The target was the endoribonuclease YbeY from Planctomycetota, possibly a single domain of the full protein, and the binder was a 70-residue minibinder.

Target sequence: MIVEIANLQKHHKIKNSIITRAAKEVLGKKFNDAKLSIAFVDNKEIKKLNNRYFNVNEVTDVIAFPLNNRKSALNGEIVVSVETAVDTAIKENIDVEAEIILYVVHGLLHLLGYRDGDRNDARIMHEKESNILKALGYNVPTVEDGFQ

Starting binder: MKRKDISDFSSPDDLIEFIKGQGPKKLLALADLIDQIKNLPPEERKKYEPALKELEKAEKKALEEAKKNQ

A model of the two together, with the target as the first chain:
């Protein structure tokens, strides 16, 4: 597994070791040959990408680009707004690092083909996210309103 | 990890070789390099037009791959 990490923002420190652990926890041994690029940006940068590639001129928390073809190992790019994670964590009174890792895990699950477009898919994805964050050592709230 | 800048390359041809070697796997980097070229003064931008075409081709390919896999 290759995990390239780019920290392109100053809102919060990024610990490469926890990002790599999160990728291993989500992908497991099945995807040992995966190639991942994970970039941490501010709201201005992620809004620009969201507009450029999806014609949505809005900030979002995470964007995932599944870049593999049918004959290659899993290959993907994830872009996380740390600014959004910090703002959300302050507003919700939760751990900033946990929120950042949630966005990374959410993006990784999208690369694996998980969806959140309907209520059942969203519930399955949220349960997966909670279990992964608990395995990484984070305290996670019940999924009623909270942990994104 | 460093953000890629067009000044990291000795020439537009070196940038083209980088694009072909790395492939279309980093949409963030492709978008950033395209923006940098488009923001150059017109005379400088003209030197980069072949590289811009390669960047836009790589970007289109990567975006089509991402849309297929969604």
């Amino acid at each position: 597994m290759i995990v390239e990490i780019a920290n392109l923002q100053k809102h919060h420190k990024i610990k490469n070791s926890i990002i790599t652990r999160a990728a291993k926890e989500v992908l497991g041994k099945k995807f040992n040959d995966a190639k991942l690029s994970i970039a941490f940006v501010d709201n201005k940068e992620i809004k620009k990408l969201n507009n450029r590639y999806f014609n949505v001129n809005e900030v979002t928390d995470v964007i995932a680009f599944p870049l593999n073809n049918r004959k290659s190992a899993l290959n993907g790019e994830i872009v996380v707004s740390v600014e959004t994670a910090v703002d959300t964590a302050i507003k919700e009174n939760i751990d900033v690092e946990a929120e950042i890792i949630l966005y990374v895990v959410h993006g990784l699950l999208h690369l694996l083909g998980y969806r959140d477009g309907d209520r059942n898919d969203a519930r399955i994805m949220h349960e997966k996210e909670s279990n992964i964050l608990k395995a990484l050592g984070y305290n996670v709230p019940t999924v009623e309103d909270g942990f994104q | 990890m460093k953000r890629k800048d067009i000044s990291d390359f000795s020439s537009p041809d070196d940038l083209i070789e980088f694009i072909k070697g790395q492939g279309p796997k980093k949409l963030l980097a492709l978008a950033d390099l395209i923006d940098q070229i488009k923001n150059l003064p017109p005379e400088e931008r003209k030197k980069y037009e072949p590289a811009l075409k390669e960047l836009e081709k790589a970007e289109k390919k990567a975006l089509e791959e991402a849309k297929k896999n969604q």

The site combined strand residues of the target, including A6, S37, F65 and E77, with a helical face bearing E45, K48, L49, R52, Y53 and F54, and neighbouring loops. The binder met it mainly through its N-terminus and its second and third helices. All structures and binding effects reported here were predicted, not measured. A script chose the edits, and each variant was compared with the reference, the best design up to that point.

The first variant, K25L, replaced a binder loop lysine that only grazed target L67. The prediction classed it as affinity-reducing. The leucine settled against target A39, E77 and V79, with a backbone hydrogen bond to E77, but the pose shifted. Binder P24 moved onto target Y53 and F65, while binder L27 lost Y53 and binder R3 lost target L8. The new hydrophobic contacts apparently came at the expense of better ones.

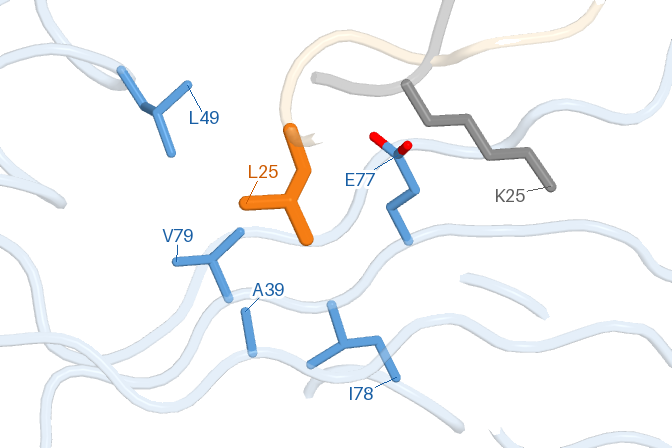
K25L near target A39, E77 and V79, with the old binder laid onto the new pose, the old side chain gray, the new one orange and target residues blue. Dashes in these pictures mark polar contacts in a single prediction; the description keeps to bonds found in a majority of the models.

L27Y changed a leucine in the binder's second helix that lay against target Y53 and F65 and hydrogen-bonded through its backbone to Y53 and E77. Predicted affinity was conserved. The tyrosine kept both aromatic neighbours and reached target L67, but the hydrogen bond to Y53 disappeared, as did the salt bridge from binder D35 to target R52. Gains and losses may have cancelled, and leucine stayed.

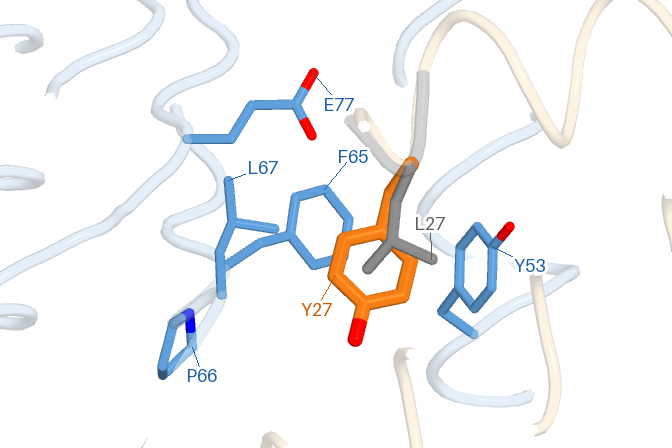
L27Y with target Y53, F65, L67 and E77.

L63F altered a leucine in the third helix that rested on target Y53. Judged against the reference, it conferred improved binding in the model. The phenylalanine retained Y53 and added target F54, probably because a broad ring could span both aromatics. L63F was carried forward.

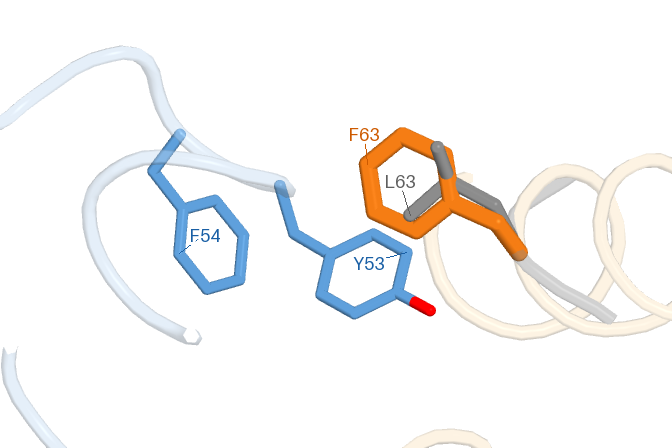
L63F with target Y53 and F54.

L27R+A31G edited the second helix, where L27 met target Y53, F65 and E77, and A31 now lay against target R52. The variant was classed as strongly affinity-reducing in the prediction. No reliable complex emerged. A charge among the aromatic rings or a helix-loosening glycine could each have been responsible.

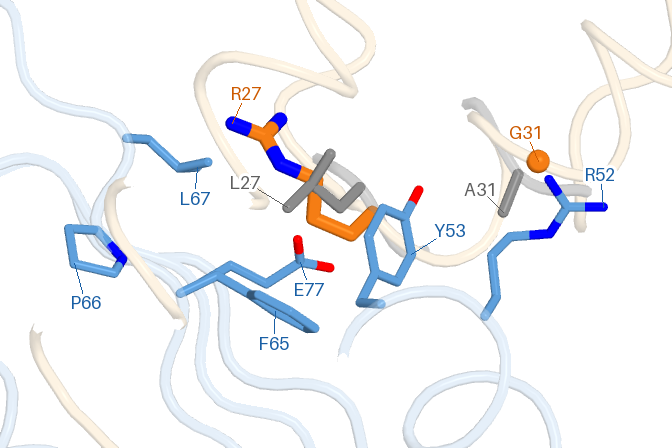
L27R+A31G with target R52, Y53, F65 and E77.

E59W+A66G changed the third helix. E59 had formed a salt bridge with target R52 and both hydrogen-bonded to and leaned on target Y53, while A66 touched target F65 and P66. Modelled affinity was severely compromised, and the binder could not be placed with confidence. Tryptophan could not supply the salt bridge, and glycine removed a small packing surface, so either edit may have contributed.

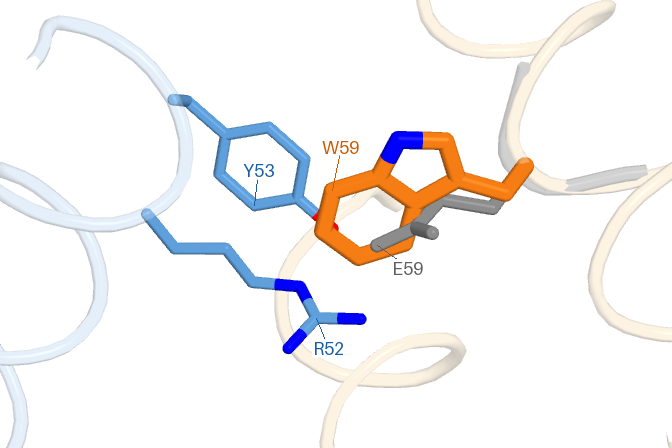
E59W near target R52 and Y53, with the variant laid onto the earlier design's pose.

A62P+F63Y replaced an alanine that brushed target L67 and the phenylalanine spanning target Y53 and F54. Against the reference, the pair conferred greatly diminished predicted binding. The pose was left uncertain. Proline within a helix disrupts backbone hydrogen bonding and was the likelier cause, although the added hydroxyl was not tested separately.

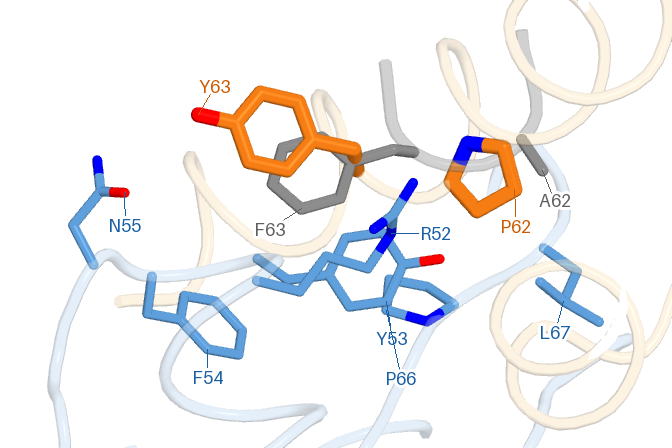
A62P+F63Y with target Y53, F54 and L67.

L27S+Q70H edited the leucine against target Y53 and F65 together with the binder's last residue, which hydrogen-bonded to the backbone of target A64 and, through its own backbone, to target R115. The computed classification was strongly affinity-reducing, with no dependable binding geometry. Taken with the tyrosine and arginine variants, this suggested that position 27 needed a sizeable, largely nonpolar side chain, though the histidine could have shared the blame.

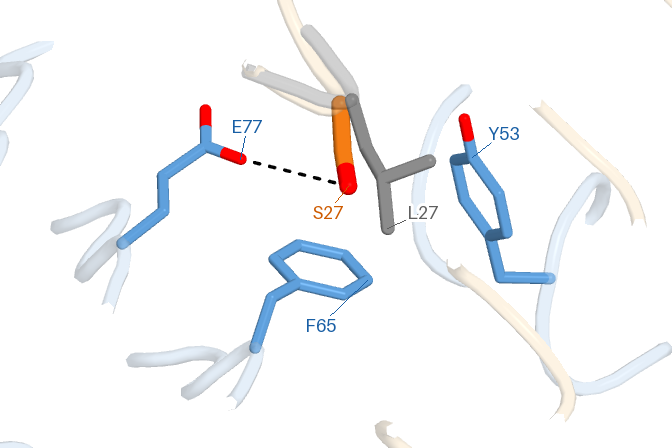
L27S with target Y53, F65 and E77.

E65R reversed the charge of a third-helix glutamate lying against target L67 and N68. Introduced into the binder, it gave a predicted affinity that was badly compromised. The model no longer settled on a complex. The old contacts included no salt bridge and did not explain so large a loss.

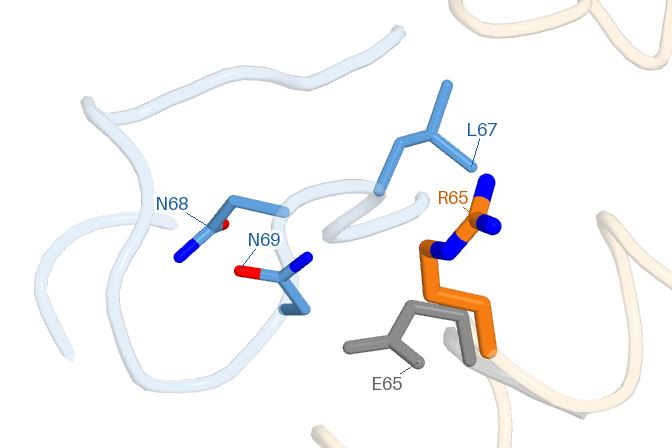
E65R with target L67, N68 and N69.

L28E+A62E changed a second-helix leucine that touched target E45 and L49, with a backbone hydrogen bond to target E77, and the alanine at the edge of target L67. Modelled binding was much diminished relative to the reference. Binder E28 kept L49 and the hydrogen bond but brought its negative charge near target E45. Binder E62 still hardly reached L67, and binder A66 lost target P66. Repulsion and poorer nonpolar packing at position 28 were plausible causes.

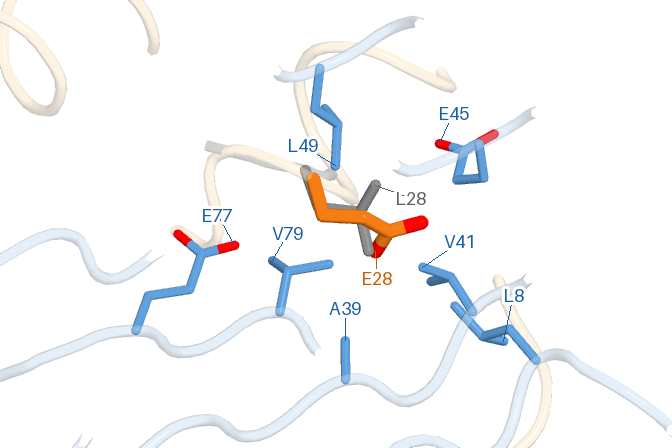
L28E with target L8, E45, L49 and E77.

M1A+K26R replaced the N-terminal methionine, which lay on target E4 and A6, and a loop lysine resting on target S37. The prediction classed the pair as affinity-enhancing. Binder A1 formed a backbone-to-backbone hydrogen bond with target I5. Binder R26 kept S37, added packing against target E77, and hydrogen-bonded to target N75 and the backbone of G76, although binder A66 lost target P66. Arginine's branched array of hydrogen-bond donors probably suited this polar patch, but neither edit could be credited alone. Both were carried forward.

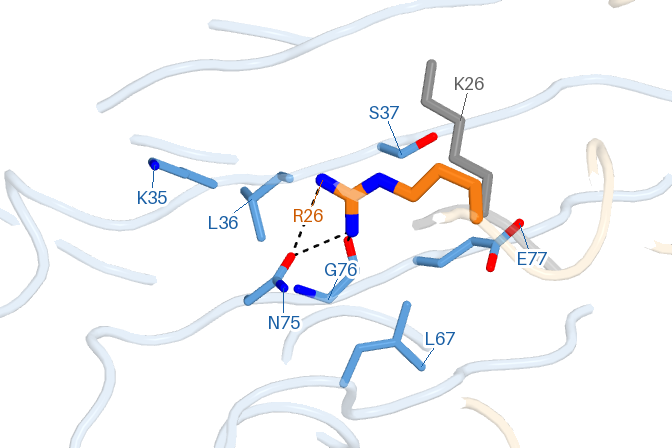
K26R with target S37, N75, G76 and E77.

D5T+A29P changed residues in the N-terminal loop and near the start of the second helix, neither in lasting contact with the target. Computed affinity was improved. T5 stayed clear and P29 only skimmed target E77, but their surroundings adjusted. Binder P24 met target K35, binder R26 hydrogen-bonded to the K35 backbone, and binder L28 traded target E45 for L8. Proline is often comfortable in a helix's first turn and may have steadied this segment, though its effect was not isolated. The pair entered the reference.

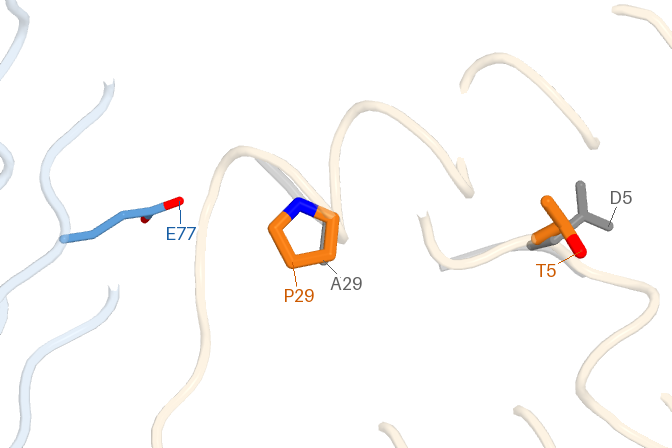
D5T+A29P with target E77.

L28M+P29N replaced that proline at the fringe of target E77, and the leucine now seated among target L8, L49 and V79. Judged against the reference, the variant conferred far weaker predicted binding. Methionine kept the leucine's contacts and added target A39, while asparagine made no persistent contact. Binder R26 gained a salt bridge to target E4 but lost the K35 backbone, and binder A1 lost target A6. Greater flexibility at either edited position may have outweighed the gains.

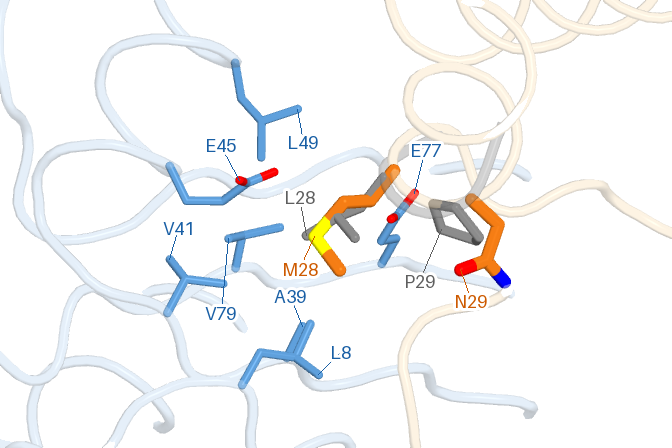
L28M+P29N with target L8, A39, L49 and V79.

L28I+Q70R edited the same leucine in the target's L8, L49 and V79 pocket, along with the terminal glutamine, by then resting on target P66. It was predicted to be strongly affinity-reducing. Isoleucine touched target L49, E77 and V79 but missed L8. Binder R70 added target F54 and a hydrogen bond to the A64 backbone, binder R26 paired with target E4, and binder A1 left target A6. Isoleucine's branching close to the backbone may have fitted poorly, but the arginine's role was unresolved.

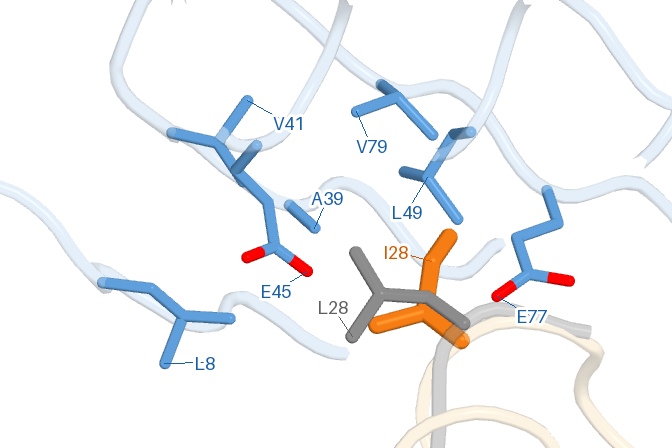
L28I with target L8, L49, E77 and V79.

I19L+N39K altered residues in the first and second helices that had no regular contact with the target. Modelled affinity was conserved. Neither new side chain engaged the target, which probably explained the lack of effect, and the reference stood.

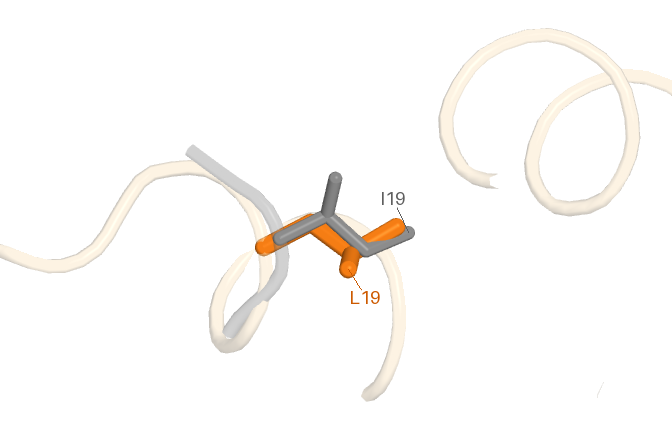
I19L, with no target residue close enough to be drawn.

L28F+D32N changed the leucine against target L8, L49 and V79, and a second-helix aspartate close to the similarly charged target E45. Compared with the reference, predicted binding was sharply diminished. Phenylalanine added target A39 and V41, and asparagine removed the charge while scarcely touching E45. Binder E65 gained target N68, and binder A1 lost target A6. These contacts did not account for the drop. Since every replacement of L28 had fared poorly, leucine's particular shape seemed to matter, although each had come with a second edit.

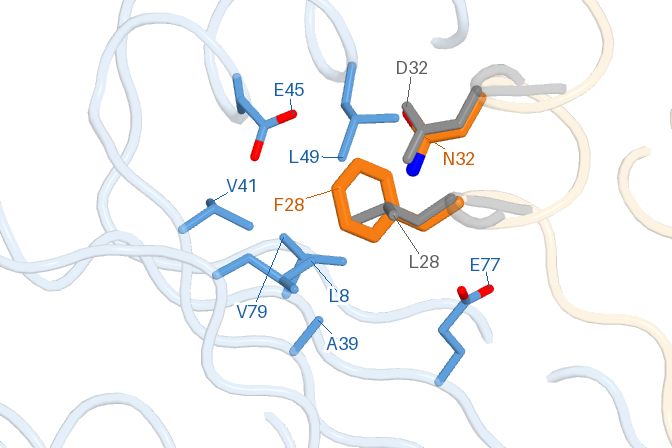
L28F+D32N with target L8, A39, V41, E45 and L49.

A1M+E59F restored methionine where alanine had met target I5 and A6, and replaced the glutamate engaging target R52 and Y53. The computed classification was strongly affinity-reducing, and no trustworthy pose was obtained. Methionine had been accommodated in earlier designs, so suspicion fell on losing the glutamate's salt bridge and hydrogen bond, as in the tryptophan variant.

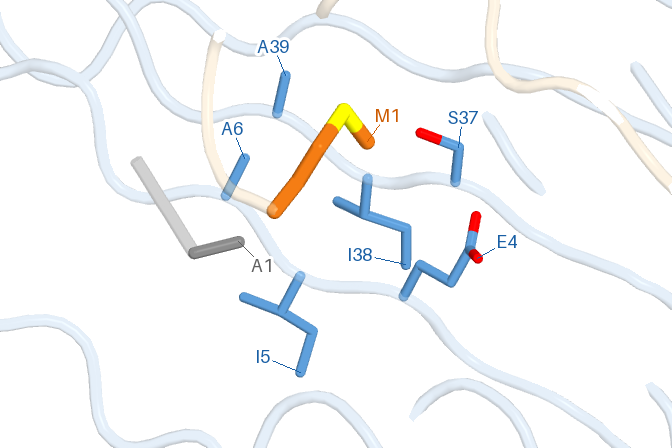
A1M near target E4, I5 and A6, with the variant laid onto the earlier design's pose.

I19L alone changed the first-helix isoleucine that lay away from the target. It gave a predicted affinity that was essentially conserved. Leucine also stayed off the interface, and the edit was not kept. Binder A1 lost target A6 here too, suggesting that this loss had not driven the large drops in other variants.

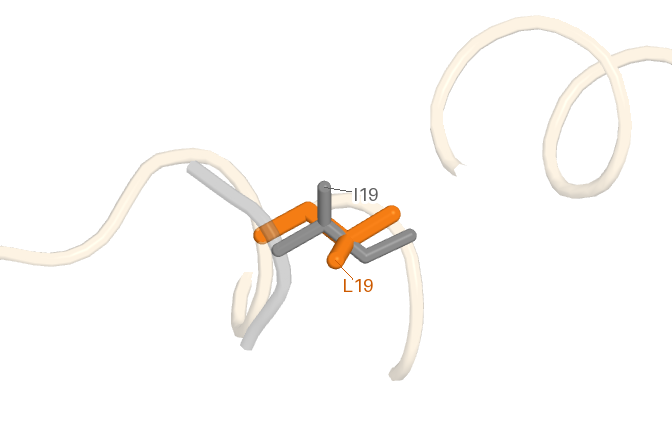
I19L, shown without target residues because none was near enough.

Q22E placed a negative charge in the loop before the second helix, where glutamine had made no stable target contact. Against the reference, it conferred greatly diminished modelled binding. The complex could not be predicted reliably. Interface contacts offered no explanation, and an effect on the loop's shape or electrostatics was only a possibility.

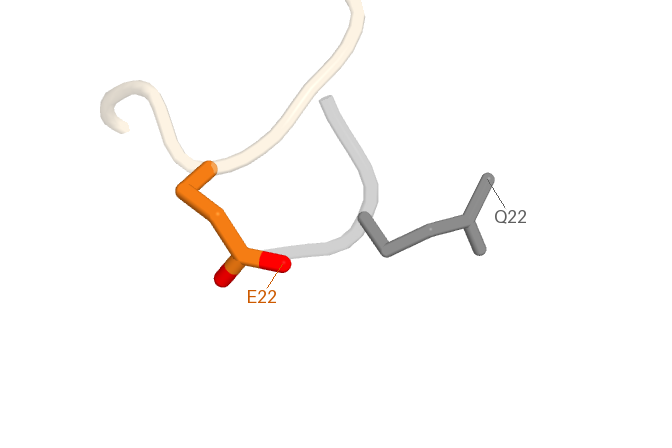
Q22E, with the variant laid onto the earlier design's pose and no target residue close enough to be drawn.

N39K alone replaced the second-helix asparagine that did not engage the target. The prediction classed it as affinity-neutral. Lysine likewise found no partner, consistent with a position outside the interface, and the reference was unchanged.

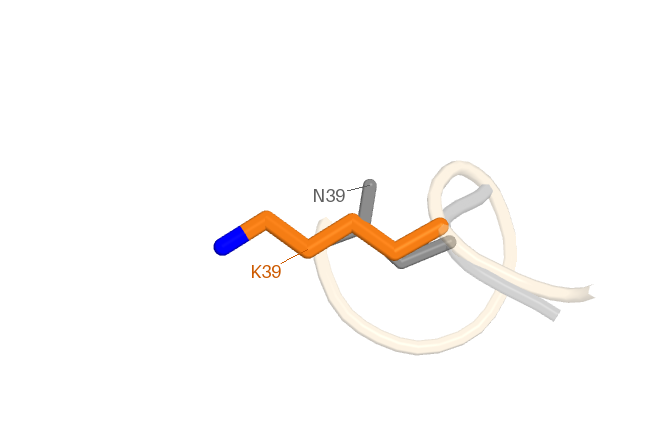
N39K, with no target residue near enough to be shown.

The best design overall carried M1A+D5T+K26R+A29P+L63F. It was predicted to bind far better than the starting binder, with a confidently modelled interface.

Final binder: AKRKTISDFSSPDDLIEFIKGQGPKRLLPLADLIDQIKNLPPEERKKYEPALKELEKAEKKAFEEAKKNQ

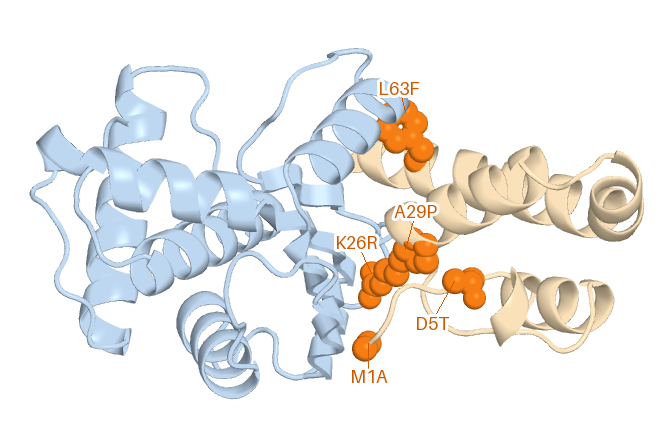
The final complex, with the target pale blue, the binder pale orange and side chains that differ from the start as orange spheres.

The predictions favored a nonpolar centre with matched polar contacts around it. Binder position 27 needed a substantial side chain against target Y53 and F65, with leucine and tyrosine both serving. Leucine appeared to suit position 28, among target L8, L49 and V79, and the backbones of both residues hydrogen-bonded to target E77. Phenylalanine at 63, spanning target Y53 and F54, was the only gain traced to a single edit. The favored design also kept small alanines at 31 and 66, against target R52 and F65 respectively.

Around that centre, the predictions favored acidic binder residues at 59 and 35 facing the target's R52 and K48, and binder R3 opposite target E45. Arginine at 26, hydrogen-bonding to target K35, N75 and G76, was favored together with alanine at 1, and proline at 29 together with threonine at 5. Positions 19 and 39 tolerated the edits tried.

K25L, E65R and Q22E were each disfavored on their own. Paired edits also argued, less conclusively, against replacing L28 or Q70, serine or arginine at 27, aromatics at 59, and glycine or proline in the body of the contacting helices. Extra contacts alone did not ensure better predicted binding, and the favored changes were those that left the core of the pose in place.